# Mutating a nanobody against single-stranded DNA-binding protein

The target is single-stranded DNA-binding protein from Veillonella sp.: MNEVYLMGNLTKDVEIRYTKTNKMVCTYTVACSERFIAGDGTEKEVTAFVNCVSWNYDAEKVVHGKKGNRIMLNGRINTRSYEDSNNNKHYVTEVITKNVVLDTFKSNSTGDFESFGNDNKSEEVPF

The starting nanobody, numbered sequentially along its chain: QVQLVESGGGLVQAGGSLRLSCAASGLPFPPVIMGWFRQAPGKEREFVAAIYQSGSTYYADSVKGRFTISRDNSKNTQYLQMNSLKPEDTAVYYCAAEGLIEESSSTLKVYWGQGTQVTVSS

All structures and changes in binding described here are predictions, not measurements.

## Trial 1: Ala105 and Tyr108

The binder takes alanine in place of Ser105, whose backbone hydrogen-bonds to target Glu15 and Ile16, and tyrosine in place of Leu108, which rests against target Ile16 and Val63. Predicted affinity falls sharply. No reliable pose emerges; tyrosine may be too large for leucine's hydrophobic niche.

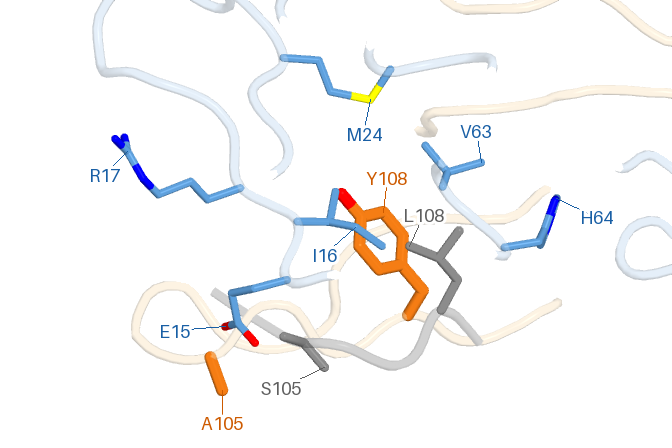
Tyr108 and Ala105 overlaid on the parent pose near target Glu15, Ile16 and Val63, with old side chains gray, new ones orange and target residues blue. These views use one predicted model apiece and draw its polar contacts as dashes; some don't hold up in repeat predictions, and the text doesn't count them.

## Trial 2: Trp54 and Tyr105

Tryptophan in place of Ser54 accompanies tyrosine in place of Ser105. Ser54 touches target Tyr57 and hydrogen-bonds to target Glu60 through both side chain and backbone. Predicted affinity falls steeply, leaving the pose uncertain. Losing a compact hydrogen-bond donor beside the carboxylate could contribute.

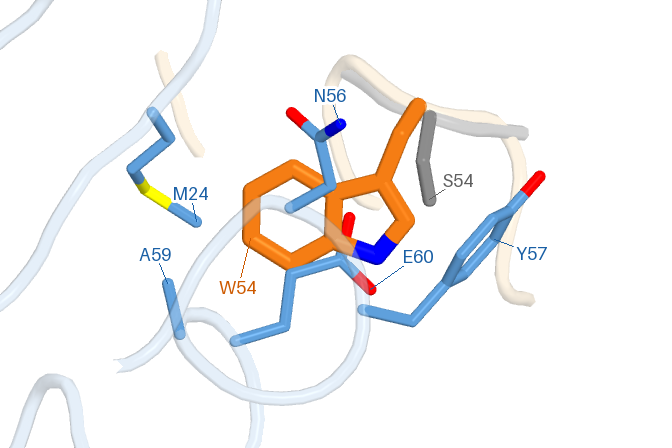
Trp54 overlaid near target Tyr57 and Glu60.

## Trial 3: His52 and Arg105

The mutations are histidine in place of Tyr52, which lies against target Glu60, and arginine in place of the backbone-bonded Ser105. A large fall in predicted affinity follows. Without a dependable pose, lost packing and crowding by arginine remain guesses.

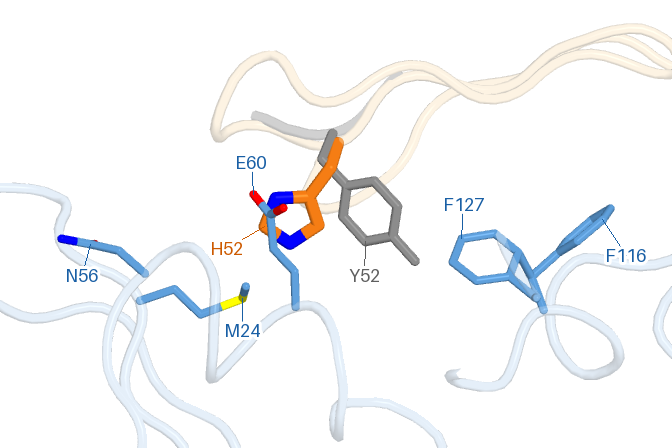
His52 overlaid near target Glu60.

## Trial 4: Glu52 and Gly56

Glutamate in place of Tyr52 and glycine in place of Ser56 alter two partners of target Glu60, one packing and one hydrogen-bonding. Predicted affinity falls far, and no convincing complex forms. The pair plausibly sets acid against acid while removing a helpful hydroxyl.

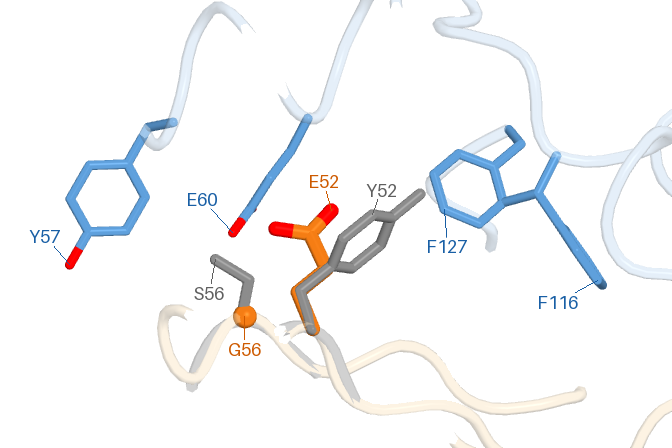
Glu52 and Gly56 overlaid near target Tyr57 and Glu60.

## Trial 5: Val53 and Glu105

Gln53 touches and hydrogen-bonds to target Tyr18. With valine in place of Gln53 and glutamate in place of Ser105, predicted affinity falls heavily. The new contacts are uncertain, but valine's side chain cannot hydrogen-bond, and glutamate may repel target Glu15.

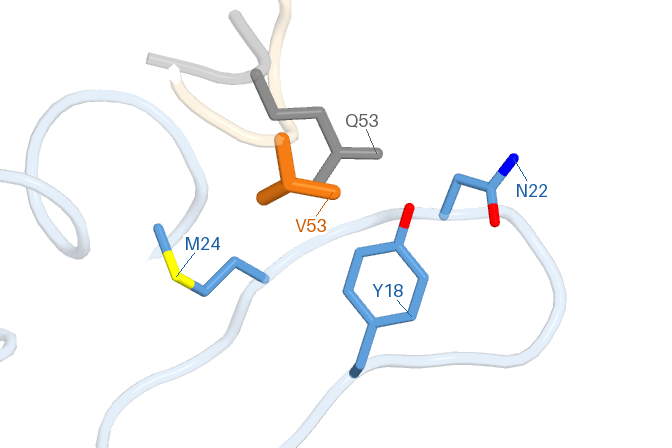
Val53 with target Tyr18, Asn22 and Met24.

## Trial 6: Ile96 and Val100

This trial puts isoleucine in place of Ala96, against target Phe113, and valine in place of Leu100, against target Ile16 and Tyr18. The fall in predicted affinity is large. Although the pose is unresolved, isoleucine may intrude on space the phenylalanine ring needs.

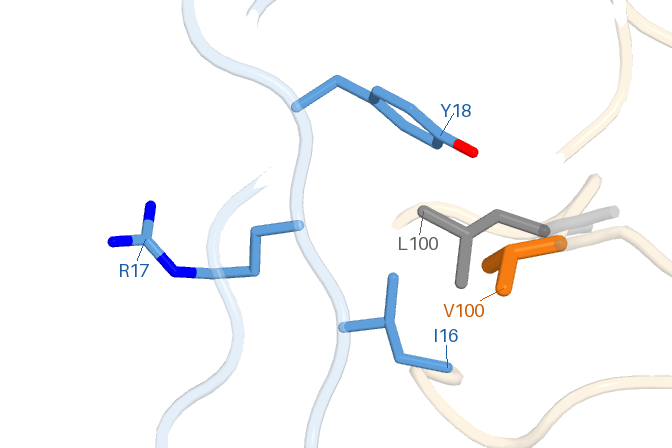
Val100 with target Ile16, Arg17 and Tyr18.

## Trial 7: Arg35 and Asp105

Arginine in place of Gly35, which only grazes target Phe113, comes with aspartate in place of Ser105. Predicted affinity falls greatly, with no trustworthy pose. A long, charged side chain probably fits poorly beside that ring, though the aspartate could also be responsible.

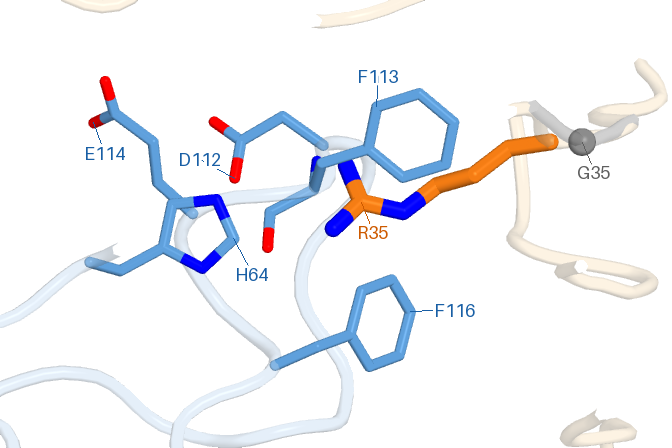
Arg35 overlaid near target His64 and Phe113.

## Trial 8: Ala34 and Leu98

The binder receives alanine in place of Met34, which scarcely reaches target Phe113, and leucine in place of Glu98, which touches that ring and hydrogen-bonds to target His64. Predicted affinity falls sharply, and the pose is unclear. Leucine cannot keep the hydrogen bond, and losing methionine may loosen the nanobody's core.

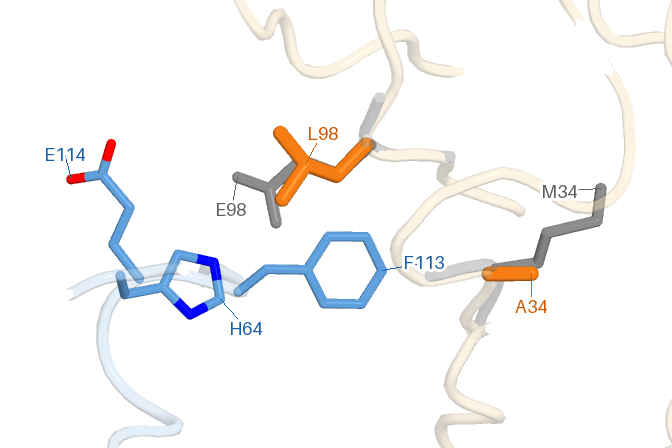
Leu98 and Ala34 overlaid near target His64 and Phe113.

## Trial 9: Pro33 and Lys98

Proline in place of Ile33 and lysine in place of Glu98 change two neighbors of target Phe113. Predicted affinity falls far below that of the parent sequence, still the starting design. No firm pose results. Proline may distort the strand, while lysine reverses the charge facing target His64.

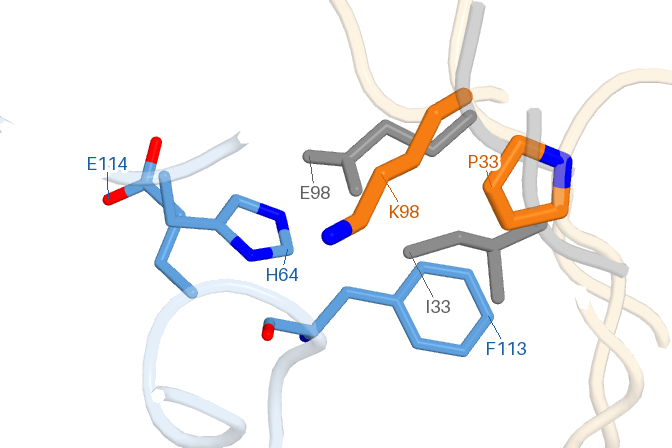
Lys98 and Pro33 overlaid near target His64 and Phe113.

## Trial 10: Tyr53 and Val100

Tyrosine in place of Gln53 and valine in place of Leu100 change two residues touching target Tyr18. Predicted affinity rises, and both mutations enter the parent sequence.

In a shifted pose, Tyr53 lies against target Tyr18, Met24, Asn56 and Tyr57. It hydrogen-bonds to target Asn56 and the backbones of Asn22 and Met24, while its own backbone bonds to target Glu60. Val100 keeps leucine's partners. Binder Pro28 and Phe29 gain contacts, and binder Val32 trades packing for a backbone hydrogen bond.

A hydroxyl-tipped ring seems well suited to this partly polar surface, although its effect is not isolated. Valine's acceptance here suggests that Ile96 is the greater liability in trial 6.

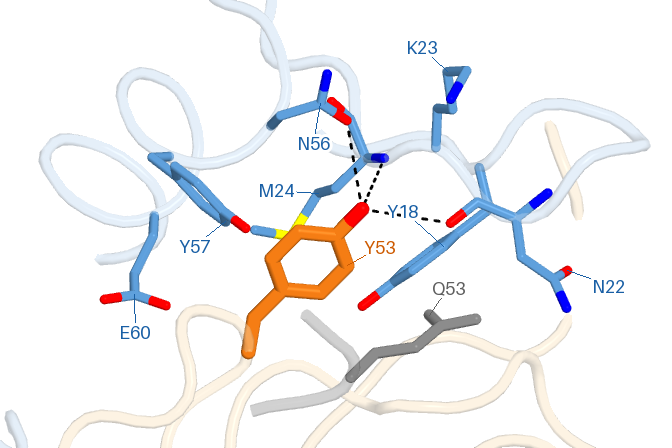
Tyr53 with target Tyr18, Asn22, Met24, Asn56, Tyr57 and Glu60.

## Trial 11: Lys54 and Leu106

Next come lysine in place of Ser54, still bonded to target Glu60, and leucine in place of Ser106, now touching target Glu15. Predicted affinity falls steeply, and the pose becomes unreliable. As with tryptophan, size may be the problem at position 54, despite lysine's complementary charge; leucine also brings a greasy group toward an acid.

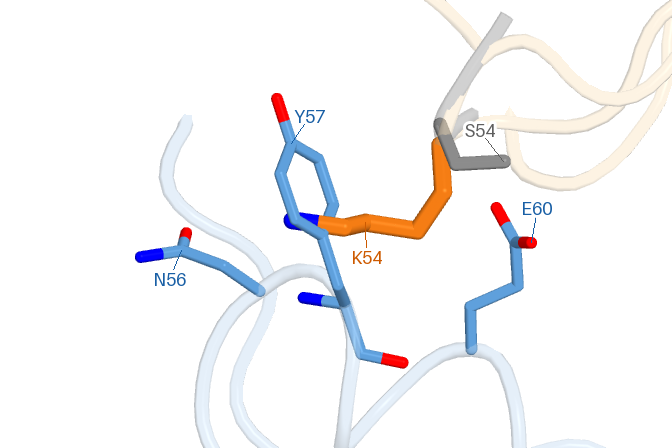
Lys54 overlaid near target Asn56, Tyr57 and Glu60.

## Trial 12: Gln103 and Gly104

Glutamine in place of Glu103 and glycine in place of Ser104 alter two residues lacking persistent target contacts. Predicted affinity rises, and the pair is carried forward.

Gln103 now lies along target Arg17 and Tyr18, hydrogen-bonding to the latter's backbone, and Gly104 pairs backbone to backbone with target Ile16. Binder Val32, Tyr53 and Val100 lose their contacts with target Tyr18. Glycine's flexibility and glutamine's hydrogen-donating amide may together help the loop settle along this strand.

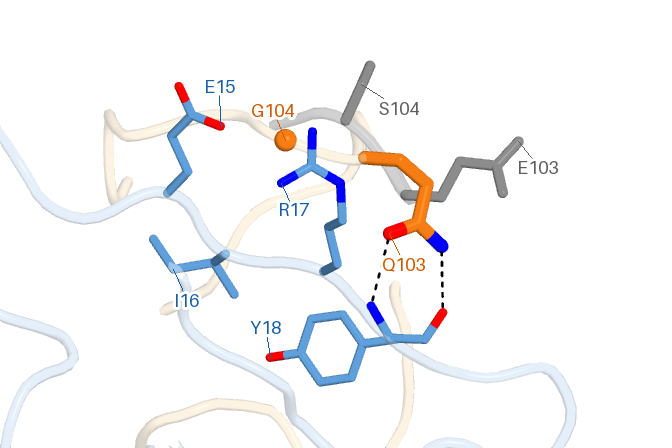
Gln103 and Gly104 with target Ile16, Arg17 and Tyr18.

## Trial 13: Ala33 and Ala58

This trial places alanine in place of Ile33, which touches target Phe113, and alanine in place of Tyr58, which touches target Thr110. A rise in predicted affinity makes this the parent sequence.

Ala33 still meets the phenylalanine, while Ala58 merely brushes target Glu114. Binder Tyr52 leaves target Glu60 and hydrogen-bonds to Glu114, binder Tyr53 takes up packing against Glu60, and binder Pro30 gains a backbone bond to target Tyr18. Removing bulk may let the neighbors fit better, though neither mutation can be credited alone.

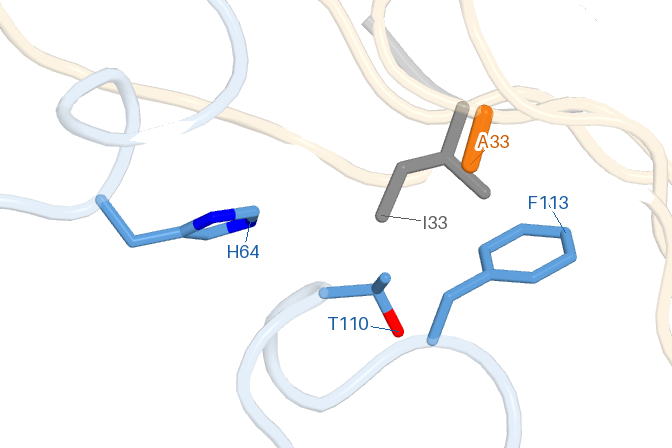
Ala33 with target His64, Thr110 and Phe113.

## Trial 14: Val52 and Tyr103

Tyr52 now hydrogen-bonds to target Thr110 and Glu114, and Gln103 to the backbone of target Tyr18. With valine in place of Tyr52 and tyrosine in place of Gln103, predicted affinity falls, so the parent sequence stands.

Val52 touches target Glu60 and Thr110, and Tyr103 touches target Tyr18, Thr19 and Lys20, but neither hydrogen-bonds. Binder Gly104 and Ser105 also lose their backbone pairing with target Ile16. These losses probably outweigh the contacts regained by binder Val32 and Tyr53.

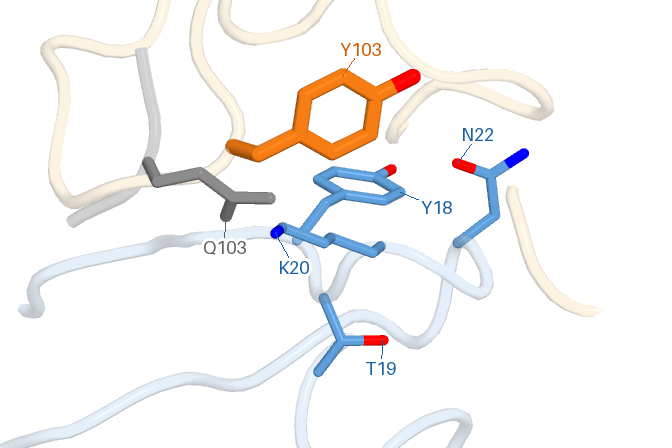
Tyr103 with target Tyr18, Thr19 and Lys20, the parent binder overlaid on the new pose.

## Trial 15: Ile33 and Arg53

Isoleucine in place of Ala33, beside target Phe113, joins arginine in place of Tyr53, which contacts target Met24, Asn56, Tyr57 and Glu60. Predicted affinity falls sharply, and neither is kept.

Ile33 retains the ring contact. Arg53 touches target Tyr18 and Met24 and hydrogen-bonds to Asn22, abandoning tyrosine's other three partners, and binder Pro30 loses its backbone bond. That lost network likely matters, as may the restored bulk at position 33.

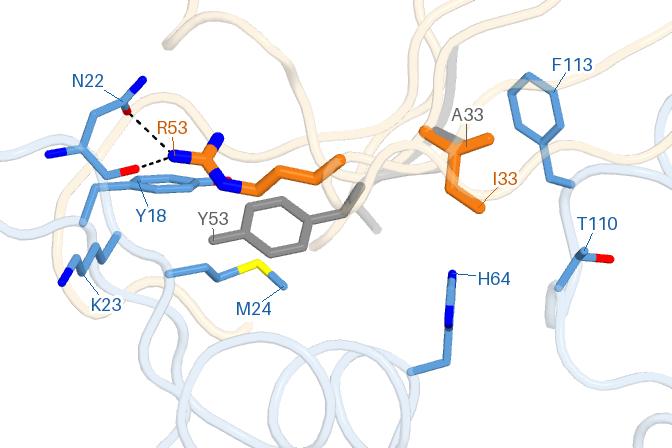
Arg53 and Ile33 with target Tyr18, Asn22, Met24 and Phe113.

## The resulting design

The best design comes from trial 13 and carries Ala33, Tyr53, Ala58, Val100, Gln103 and Gly104. Its interface is confidently modelled, and its predicted affinity is far above the start's.

Its sequence: QVQLVESGGGLVQAGGSLRLSCAASGLPFPPVAMGWFRQAPGKEREFVAAIYYSGSTAYADSVKGRFTISRDNSKNTQYLQMNSLKPEDTAVYYCAAEGVIEQGSSTLKVYWGQGTQVTVSS

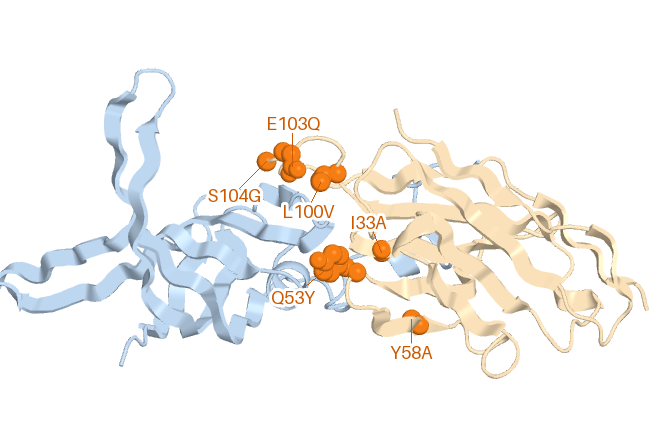
The final complex, target pale blue and binder pale orange, with side chains that differ from the start as orange spheres.

## What this target wants

Because mutations come in pairs, preferences at single positions are inferences. Around target Phe113, the predictions favor small binder residues at 33, 35 and 96, alongside aromatic Phe37 and a Glu98 that bonds to target His64. They favor tyrosine at 53 and compact serine at 54 against target Tyr57 and Glu60, and tyrosine at 52 for hydrogen bonds to target Thr110 and Glu114.

Along the target strand from Ile16 to Tyr18, they favor glutamine at 103, backbone pairing through Gly104 and Ser105, and moderate aliphatic side chains at 100 and 108. They disfavor bulk beside target Phe113, large residues at 54, and giving up the hydrogen bonds at 52 or 98. Every variant lacking Ser105 also loses predicted affinity, though always with a second mutation present.